# Replacements in a nanobody against a VapC toxin

The target is a type II toxin-antitoxin system VapC family toxin from Phenylobacterium sp.

Target sequence: MDLLLDTHVLVWFAAGDRRLGPDFLSLLPDPGTRLFVSAVTAHEYVDLLMRGRFGQGVDLDQLRDVMGFHLLDFPAECRAVVQTLPDIHRDPVDRMLLAHAITLDLPLATADATLARYPVRIVW

Starting nanobody, numbered sequentially: QVQLQESGGGLVQAGGSLRLSCAASGSDGIVLLMGWYRQAPGKQRELLASININGRTKYADSVKDRFTISRDNAKNTVYLQINSLKPEDTAVYYCNSVVWEVDRGLQYYWGQGTQVTVSS

This is the structural model for those sequences.
Amino acid sequence: MDLLLDTHVLVWFAAGDRRLGPDFLSLLPDPGTRLFVSAVTAHEYVDLLMRGRFGQGVDLDQLRDVMGFHLLDFPAECRAVVQTLPDIHRDPVDRMLLAHAITLDLPLATADATLARYPVRIVW
Amino acid sequence: QVQLQESGGGLVQAGGSLRLSCAASGSDGIVLLMGWYRQAPGKQRELLASININGRTKYADSVKDRFTISRDNAKNTVYLQINSLKPEDTAVYYCNSVVWEVDRGLQYYWGQGTQVTVSS
């Protein structure tokens, strides 16, 4: 299964946080699993780390080495998809991540069940 | 608590080969990354190779052509095939693992090391 990760997944993974979803955790040992991180998510994670906004400061490259995720550029075409999203979420990072997931037809790993209101499959 | 057991070191002639093994036991978490380091006397410990749970590998440039890392997830065991050995490869070789543990996050474990000695 190919899976796009949100920022909280990275933060909670680094901390060993119990909030990580059981379906997400069950995918990690599966050799067919491919994890993807949008450039949008990567920038948000680095911003949070630089600001000291979470206690477990694991460098993104260290996290990538251990999790095995692939970094994805944010496609310019996603800008058109962002414009089509209903006005449910106002956070620009969330809207960009949703557009990225829709554009690539990838399920999204997130604890935010309200994102299921978009045409995006949620895995948690 | 995870314990790492290295084996396969020893004395070898230049140009020879060895296969190092490292088994992880006692894991309560997910063994995400396993790797091999070495340290020669008076030198800093250097990363040689690592392999993650998905089988993706990373190699130091100095050993890229001669060393091969592999992993058996069922046994939580990592292997290092070291070929075309040179006297400058003489060092203690250490196994390392990164384990994801609930409430603790990423935890790092080291083996005691195994000596590799390459004679000219």
């Amino acid at each position: 299964m190919d899976l796009l990760l949100d920022t909280h997944v990275l933060v909670w993974f680094a901390a060993g946080d119990r909030r990580l979803g059981p379906d997400f955790l069950s995918l990690l040992p599966d050799p067919g699993t491919r994890l993807f991180v949008s450039a949008v998510t990567a920038h948000e994670y680095v911003d949070l780390l630089m600001r000291g906004r979470f206690g477990q400061g694991v460098d993104l490259d260290q996290l990538r080495d251990v999790m095995g995720f692939h970094l994805l550029d944010f496609p310019a075409e996603c800008r058109a998809v962002v414009q089509t999203l209903p006005d449910i979420h106002r956070d620009p990072v969330d809207r960009m991540l949703l557009a990225h997931a829709i554009t690539l037809d990838l399920p999204l790993a997130t604890a935010d069940a309200t994102l299921a209101r978009y045409p995006v499959r949620i895995v948690w | 608590q995870v314990q790492l057991q290295e084996s396969g070191g020893g004395l070898v002639q230049a140009g020879g080969s060895l296969r190092l093994s490292c088994a992880a036991s006692g894991s309560d978490g997910i063994v995400l990354l396993m790797g091999w380091y070495r340290q020669a006397p008076g030198k800093q410990r250097e990363l040689l190779a690592s392999i993650n749970i998905n089988g993706r590998t990373k190699y130091a440039d100095s050993v890229k052509d001669r060393f091969t890392i592999s992993r058996d997830n069922a046994k939580n065991t990592v292997y290092l095939q070291i070929n075309s050995l040179k006297p400058e490869d003489t060092a203690v070789y250490y196994c390392n693992s990164v384990v994801w543990e609930v409430d603790r996050g990423l935890q790092y474990y080291w083996g005691q090391g195994t000596q590799v000695t390459v004679s000219s």

All structures and binding changes here are computed predictions, unconfirmed by measurement.

## Round 1: tryptophan 100 to tyrosine, leucine 106 to glycine

The starting nanobody is the first template, or best design so far. In CDR3, its Trp100 hydrogen-bonds to the target's Phe13 backbone and packs against Phe13, Gly16, Leu20 and Leu25, while its Leu106 rests on target Val66. The predicted effect of these replacements is to reduce binding sharply. No reliable binding position emerges, perhaps because both remove hydrophobic surface.

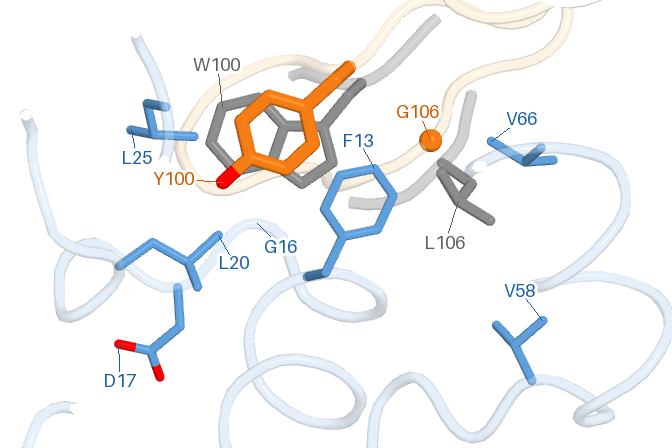
Tryptophan 100 to tyrosine and leucine 106 to glycine near Phe13 and Val66, with old side chains gray, new ones orange and target residues blue. Throughout, dashed lines are the polar contacts of just the one model drawn; the text follows the consensus of the predictions, so the two can differ.

## Round 2: isoleucine 30 to valine, aspartate 103 to leucine, glycine 105 to arginine

Ile30, in CDR1, packs on target Leu28. Asp103 packs and forms a salt bridge with target Arg18, and hydrogen-bonds backbone to backbone with target Gly16. Gly105 grazes target residues 13 to 16. The resulting nanobody is modelled as a looser binder than the template. Val30 loses steady contact, Leu103 forfeits only the salt bridge, and Arg105 bonds to the target's Gln56 backbone. A greasy side chain may sit poorly beside charged Arg18.

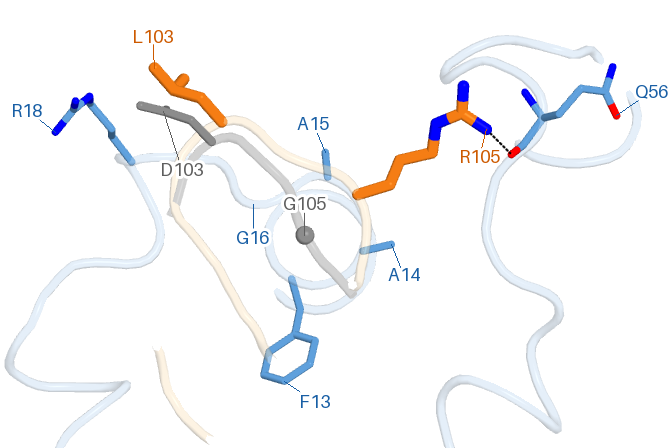
Aspartate 103 to leucine and glycine 105 to arginine near target Gly16, Arg18 and Gln56.

## Round 3: aspartate 103 to isoleucine, arginine 104 to asparagine

Asp103 holds target Gly16 and Arg18, while Arg104 brushes target Ala15, Gly16 and Gln56. The predicted affinity trails the template's. Ile103 loses both the backbone bond and the salt bridge, Asn104 makes no lasting contact, and Leu106 shifts from target Val66 to Phe13. Branched isoleucine may distort the loop.

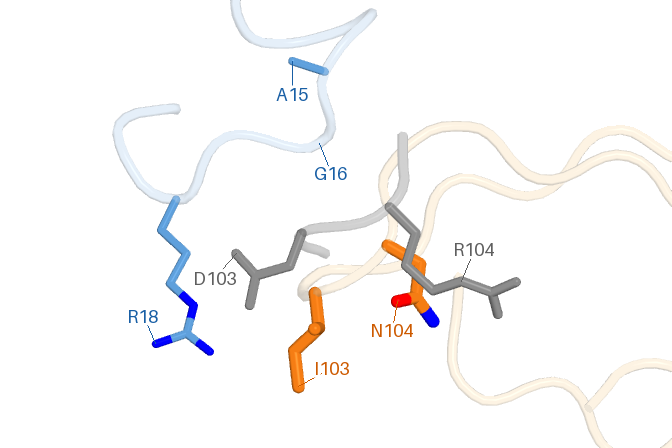
Aspartate 103 to isoleucine and arginine 104 to asparagine near target Gly16 and Arg18.

## Round 4: valine 102 to isoleucine, glycine 105 to serine, leucine 106 to arginine

Val102 lies against target Arg18, Gly105 skims target residues 13 to 16, and Leu106 covers target Val66. This variant is computed to weaken binding greatly. Its placement is uncertain, but a charge facing hydrophobic Val66 is a plausible cause.

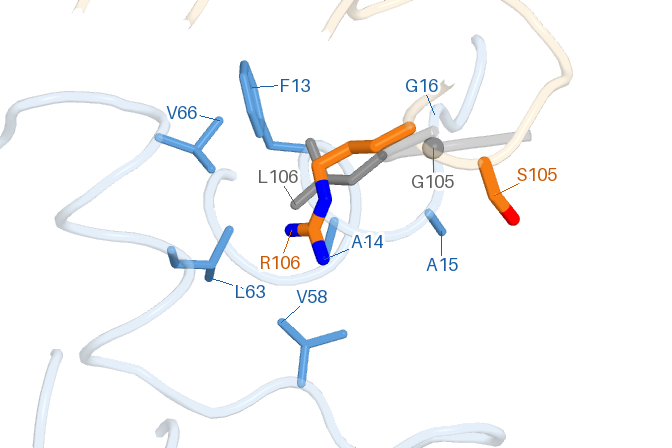
Leucine 106 to arginine and glycine 105 to serine near target Phe13 and Val66.

## Round 5: asparagine 52 to glutamate, asparagine 54 to glycine, leucine 106 to tryptophan

In CDR2, Asn52 grazes target residues 65 to 68, and Asn54 target Asp30, Thr33, Met67 and Gly68. Leu106 packs on target Val66. The result is a looser predicted binder than the template. Trp106 spreads across target Phe13, Ala14, Val58, Gln62, Leu63 and Val66, while Glu52 and Gly54 hardly engage. The added packing may be outweighed by other changes, such as placing Glu52 near the target's like-charged Asp65.

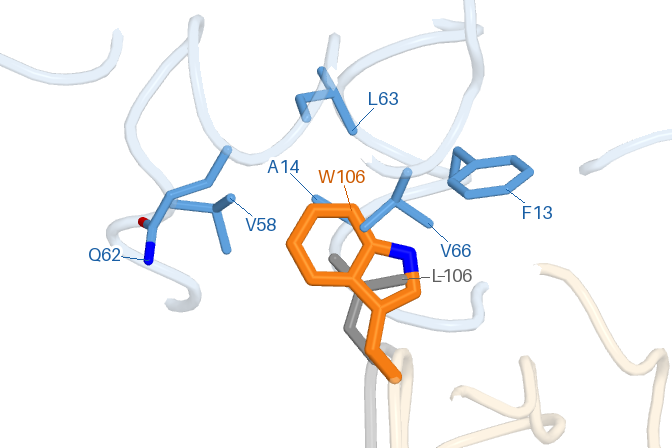
Leucine 106 to tryptophan among target Phe13, Val58, Leu63 and Val66.

## Round 6: aspartate 103 to phenylalanine, leucine 106 to arginine, tyrosine 108 to leucine

Asp103 engages target Gly16 and Arg18, Leu106 meets target Val66, and Tyr108 just reaches target Gln62. The computed affinity falls far below the template's. No dependable complex is modelled. Arg106 is again a suspect, though its effect is not isolated.

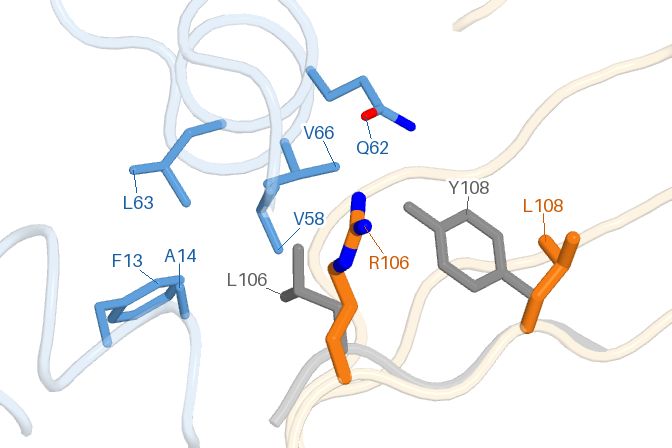
Leucine 106 to arginine and tyrosine 108 to leucine, overlaid on the template's pose near target Gln62 and Val66.

## Round 7: leucine 32 to methionine, arginine 104 to leucine

Leu32, in CDR1, packs on target Phe13 and Val66, while Arg104 lightly touches target Ala15, Gly16 and Gln56. The predicted effect is to improve binding, and this variant becomes the template. Met32 keeps both partners and Leu104 remains peripheral. Nearby, Leu106 gains target Phe13 and Arg56 packs on target Gly68. Flexible methionine may fit the hydrophobic patch better, although either replacement could be responsible.

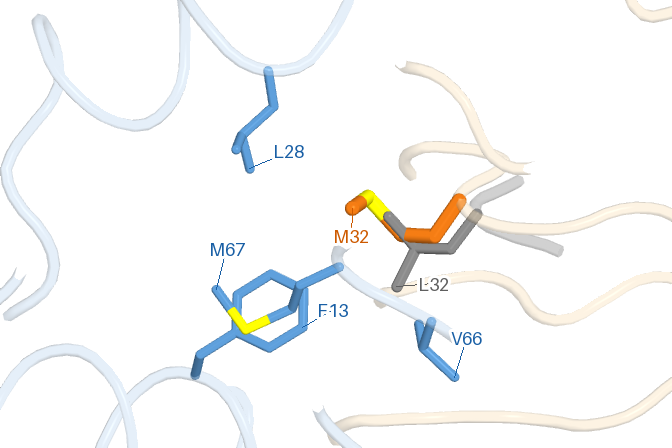
Leucine 32 to methionine near target Phe13, Leu28 and Val66.

## Round 8: isoleucine 53 to valine, valine 102 to tyrosine

Ile53 rests on target Leu28 and Pro29, and Val102 on target Arg18. The variant is modelled as about as tight a binder as the template, which stays. Val53 keeps both contacts, and Tyr102 adds packing on target Leu25 and a hydrogen bond to the Leu20 backbone. Arg56's lost contacts with target Gly68 and Phe69 may offset these gains.

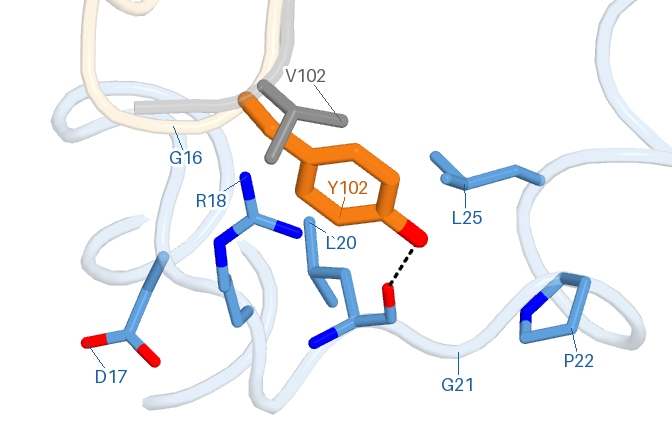
Valine 102 to tyrosine near target Arg18, Leu20 and Leu25.

## Round 9: isoleucine 30 to leucine, asparagine 52 to leucine, aspartate 103 to glycine

Ile30 now only brushes target Leu25, Asn52 grazes target residues 65 to 68, and Asp103 holds target Gly16 and Arg18. The predicted affinity exceeds the template's, so all three replacements carry forward. Leu52 packs on target Val66, plausibly extending the hydrophobic interface, while Leu30 stays marginal. Gly103 keeps only the backbone bond. The Arg18 salt bridge therefore seems dispensable, as does the one between Lys58 and target Asp65, which also disappears.

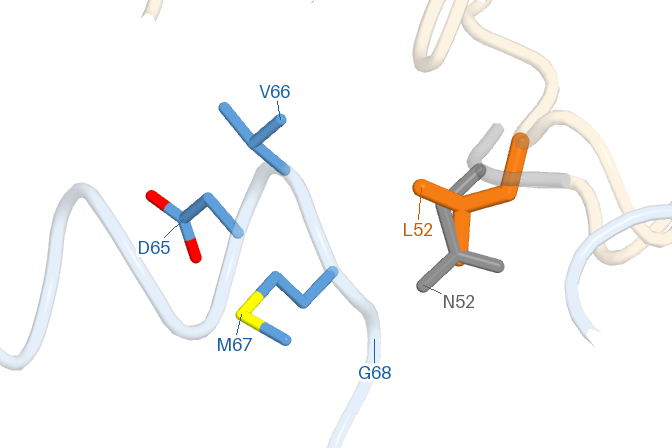
Asparagine 52 to leucine near target Asp65 and Val66.

## Round 10: glycine 103 to arginine, leucine 104 to phenylalanine

Gly103 bonds to the target's Gly16 backbone, and Leu104 skims target Ala15 and Gly16. The replacements do essentially nothing to predicted binding, and the template stands. Arg103 preserves the bond despite approaching the target's like-charged Arg18, and Phe104 hardly touches. Both side chains probably remain largely in solvent.

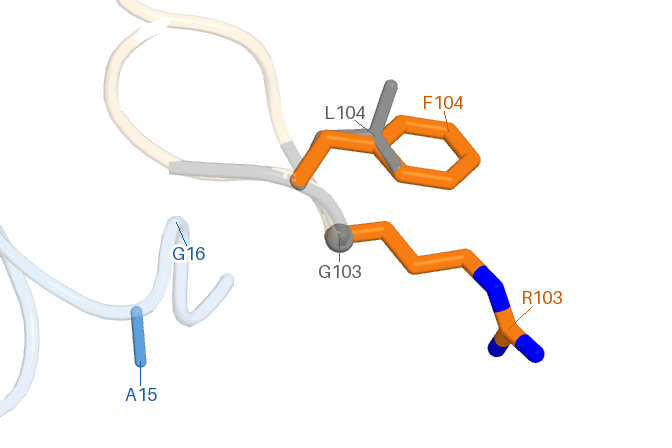
Glycine 103 to arginine and leucine 104 to phenylalanine near target Ala15 and Gly16.

## Round 11: asparagine 54 to tyrosine, lysine 58 to phenylalanine

In this template, Asn54 hydrogen-bonds to the target's Thr33 backbone, and Lys58 barely reaches target Asp65. The resulting nanobody is expected to bind more loosely. Tyr54 trades that bond for one to the target's Met67 backbone and packs on Leu28 and Thr33, while Phe58 finds no steady partner. Met32 loses contact with target Leu28, so the ring may disturb neighboring packing.

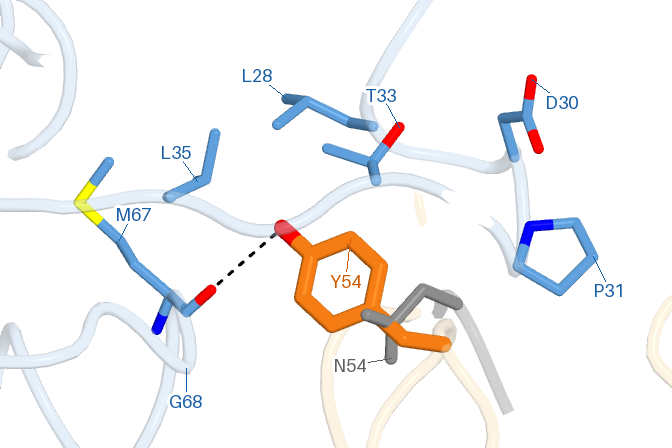
Asparagine 54 to tyrosine near target Leu28, Thr33 and Met67.

## Round 12: leucine 30 to isoleucine, leucine 33 to asparagine, leucine 106 to arginine

Leu30 brushes target Leu25 and Leu28, Leu33 brushes target Asp65, and Leu106 packs on target Phe13 and Val66. The modelled affinity trails the template's by a wide margin. Ile30 and Asn33 touch only lightly, Arg106 keeps Val66 but loses Phe13, and Leu52 comes off Val66. As in rounds 4 and 6, the hydrophobic patch appears to reject a charge.

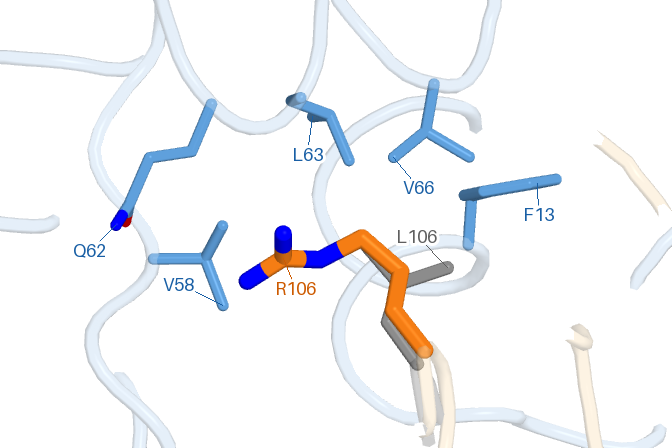
Leucine 106 to arginine near target Phe13 and Val66.

## Round 13: glutamate 101 to glutamine, glycine 103 to serine, leucine 104 to valine

Glu101 and Leu104 graze target Gly16, the latter also Ala15, and Gly103 bonds to the Gly16 backbone. Computed binding is essentially unchanged, and the template is retained. All these contacts persist, suggesting that this stretch binds mainly through its backbone.

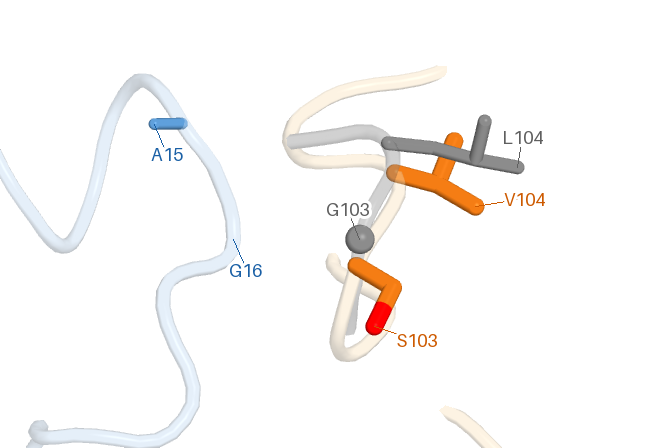
Glycine 103 to serine and leucine 104 to valine near target Ala15 and Gly16.

## Round 14: asparagine 54 to histidine, valine 98 to tyrosine, valine 102 to asparagine

Asn54 bonds to the target's Thr33 backbone, Val98 packs on target Val66, and Val102 now only skims target Gly16 and Arg18. This variant is a looser predicted binder than the template. Tyr98 still meets Val66 and Asn102 stays peripheral, but His54 loses the hydrogen bond, which may explain the decline.

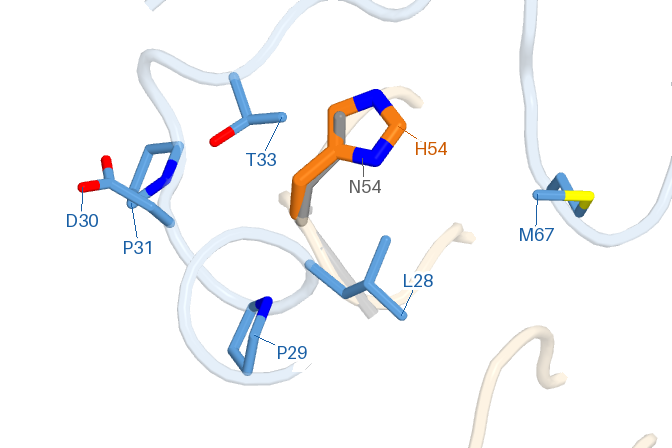
Asparagine 54 to histidine near target Pro29, Asp30 and Thr33.

## Round 15: leucine 30 to phenylalanine, leucine 52 to asparagine, asparagine 54 to phenylalanine

Leu30 lightly touches target Leu25 and Leu28, Leu52 covers target Val66, and Asn54 bonds to target Thr33. The predicted affinity falls short of the template's. Phe30 packs on target Leu28 and Pro29, which Ile53 relinquishes. Phe54 packs on target Thr33 and Leu35 without the hydrogen bond, and Asn52 only grazes Val66. The new rings seem to displace useful contacts.

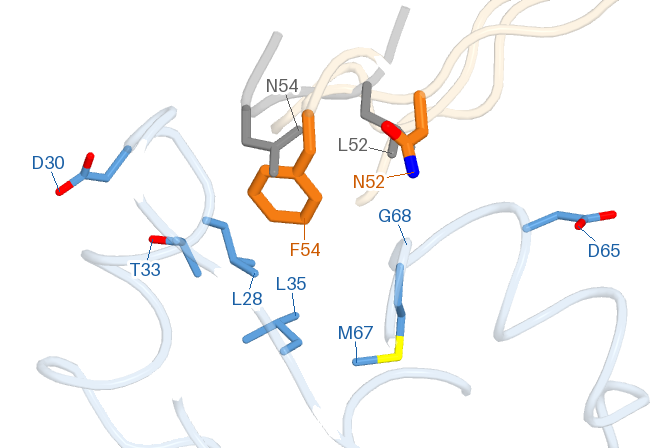
Asparagine 54 to phenylalanine and leucine 52 to asparagine near target Thr33, Leu35 and Asp65.

## What this target asks of a binder

The best design comes from round 9 and carries Leu30, Met32, Leu52, Gly103 and Leu104. It is predicted to bind far better than the starting nanobody, with a confidently modelled interface.

Final sequence: QVQLQESGGGLVQAGGSLRLSCAASGSDGLVMLMGWYRQAPGKQRELLASILINGRTKYADSVKDRFTISRDNAKNTVYLQINSLKPEDTAVYYCNSVVWEVGLGLQYYWGQGTQVTVSS

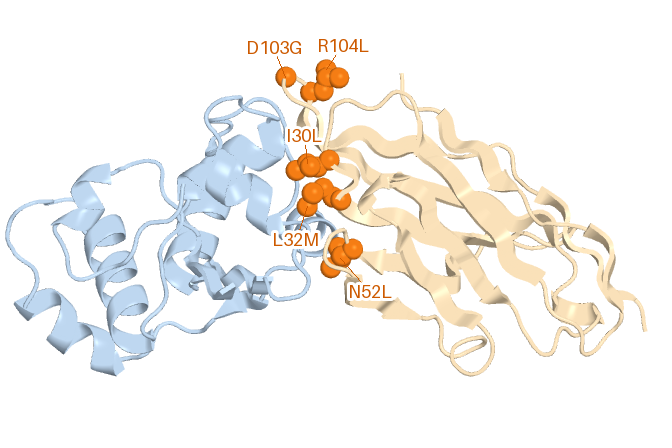
The final complex, with the target pale blue, the nanobody pale orange and the changed side chains as orange spheres.

The predictions favor hydrophobic cover of target Phe13 and Val66, supplied by the nanobody's Met32, Leu52, Val98 and Leu106. Trp100 extends it over target Leu20 and Leu25, and Ile53 over target Leu28 and Pro29. Hydrogen bonds complete the fit: Trp100 to target Phe13, Asn54 to target Thr33, Arg56 to target Gly68 and His70, and the backbone of position 103 to target Gly16. Glycine, serine and arginine all appear acceptable at 103, and position 104 tolerates several hydrophobic side chains.

The predictions disfavor arginine at 106, bulky hydrophobic residues at 103, replacing Asn54, and shrinking Trp100 and Leu106 together. Because replacements came in groups, each of these preferences is an inference. Extra aromatic contacts do not by themselves raise predicted affinity, and the starting salt bridges need not be preserved.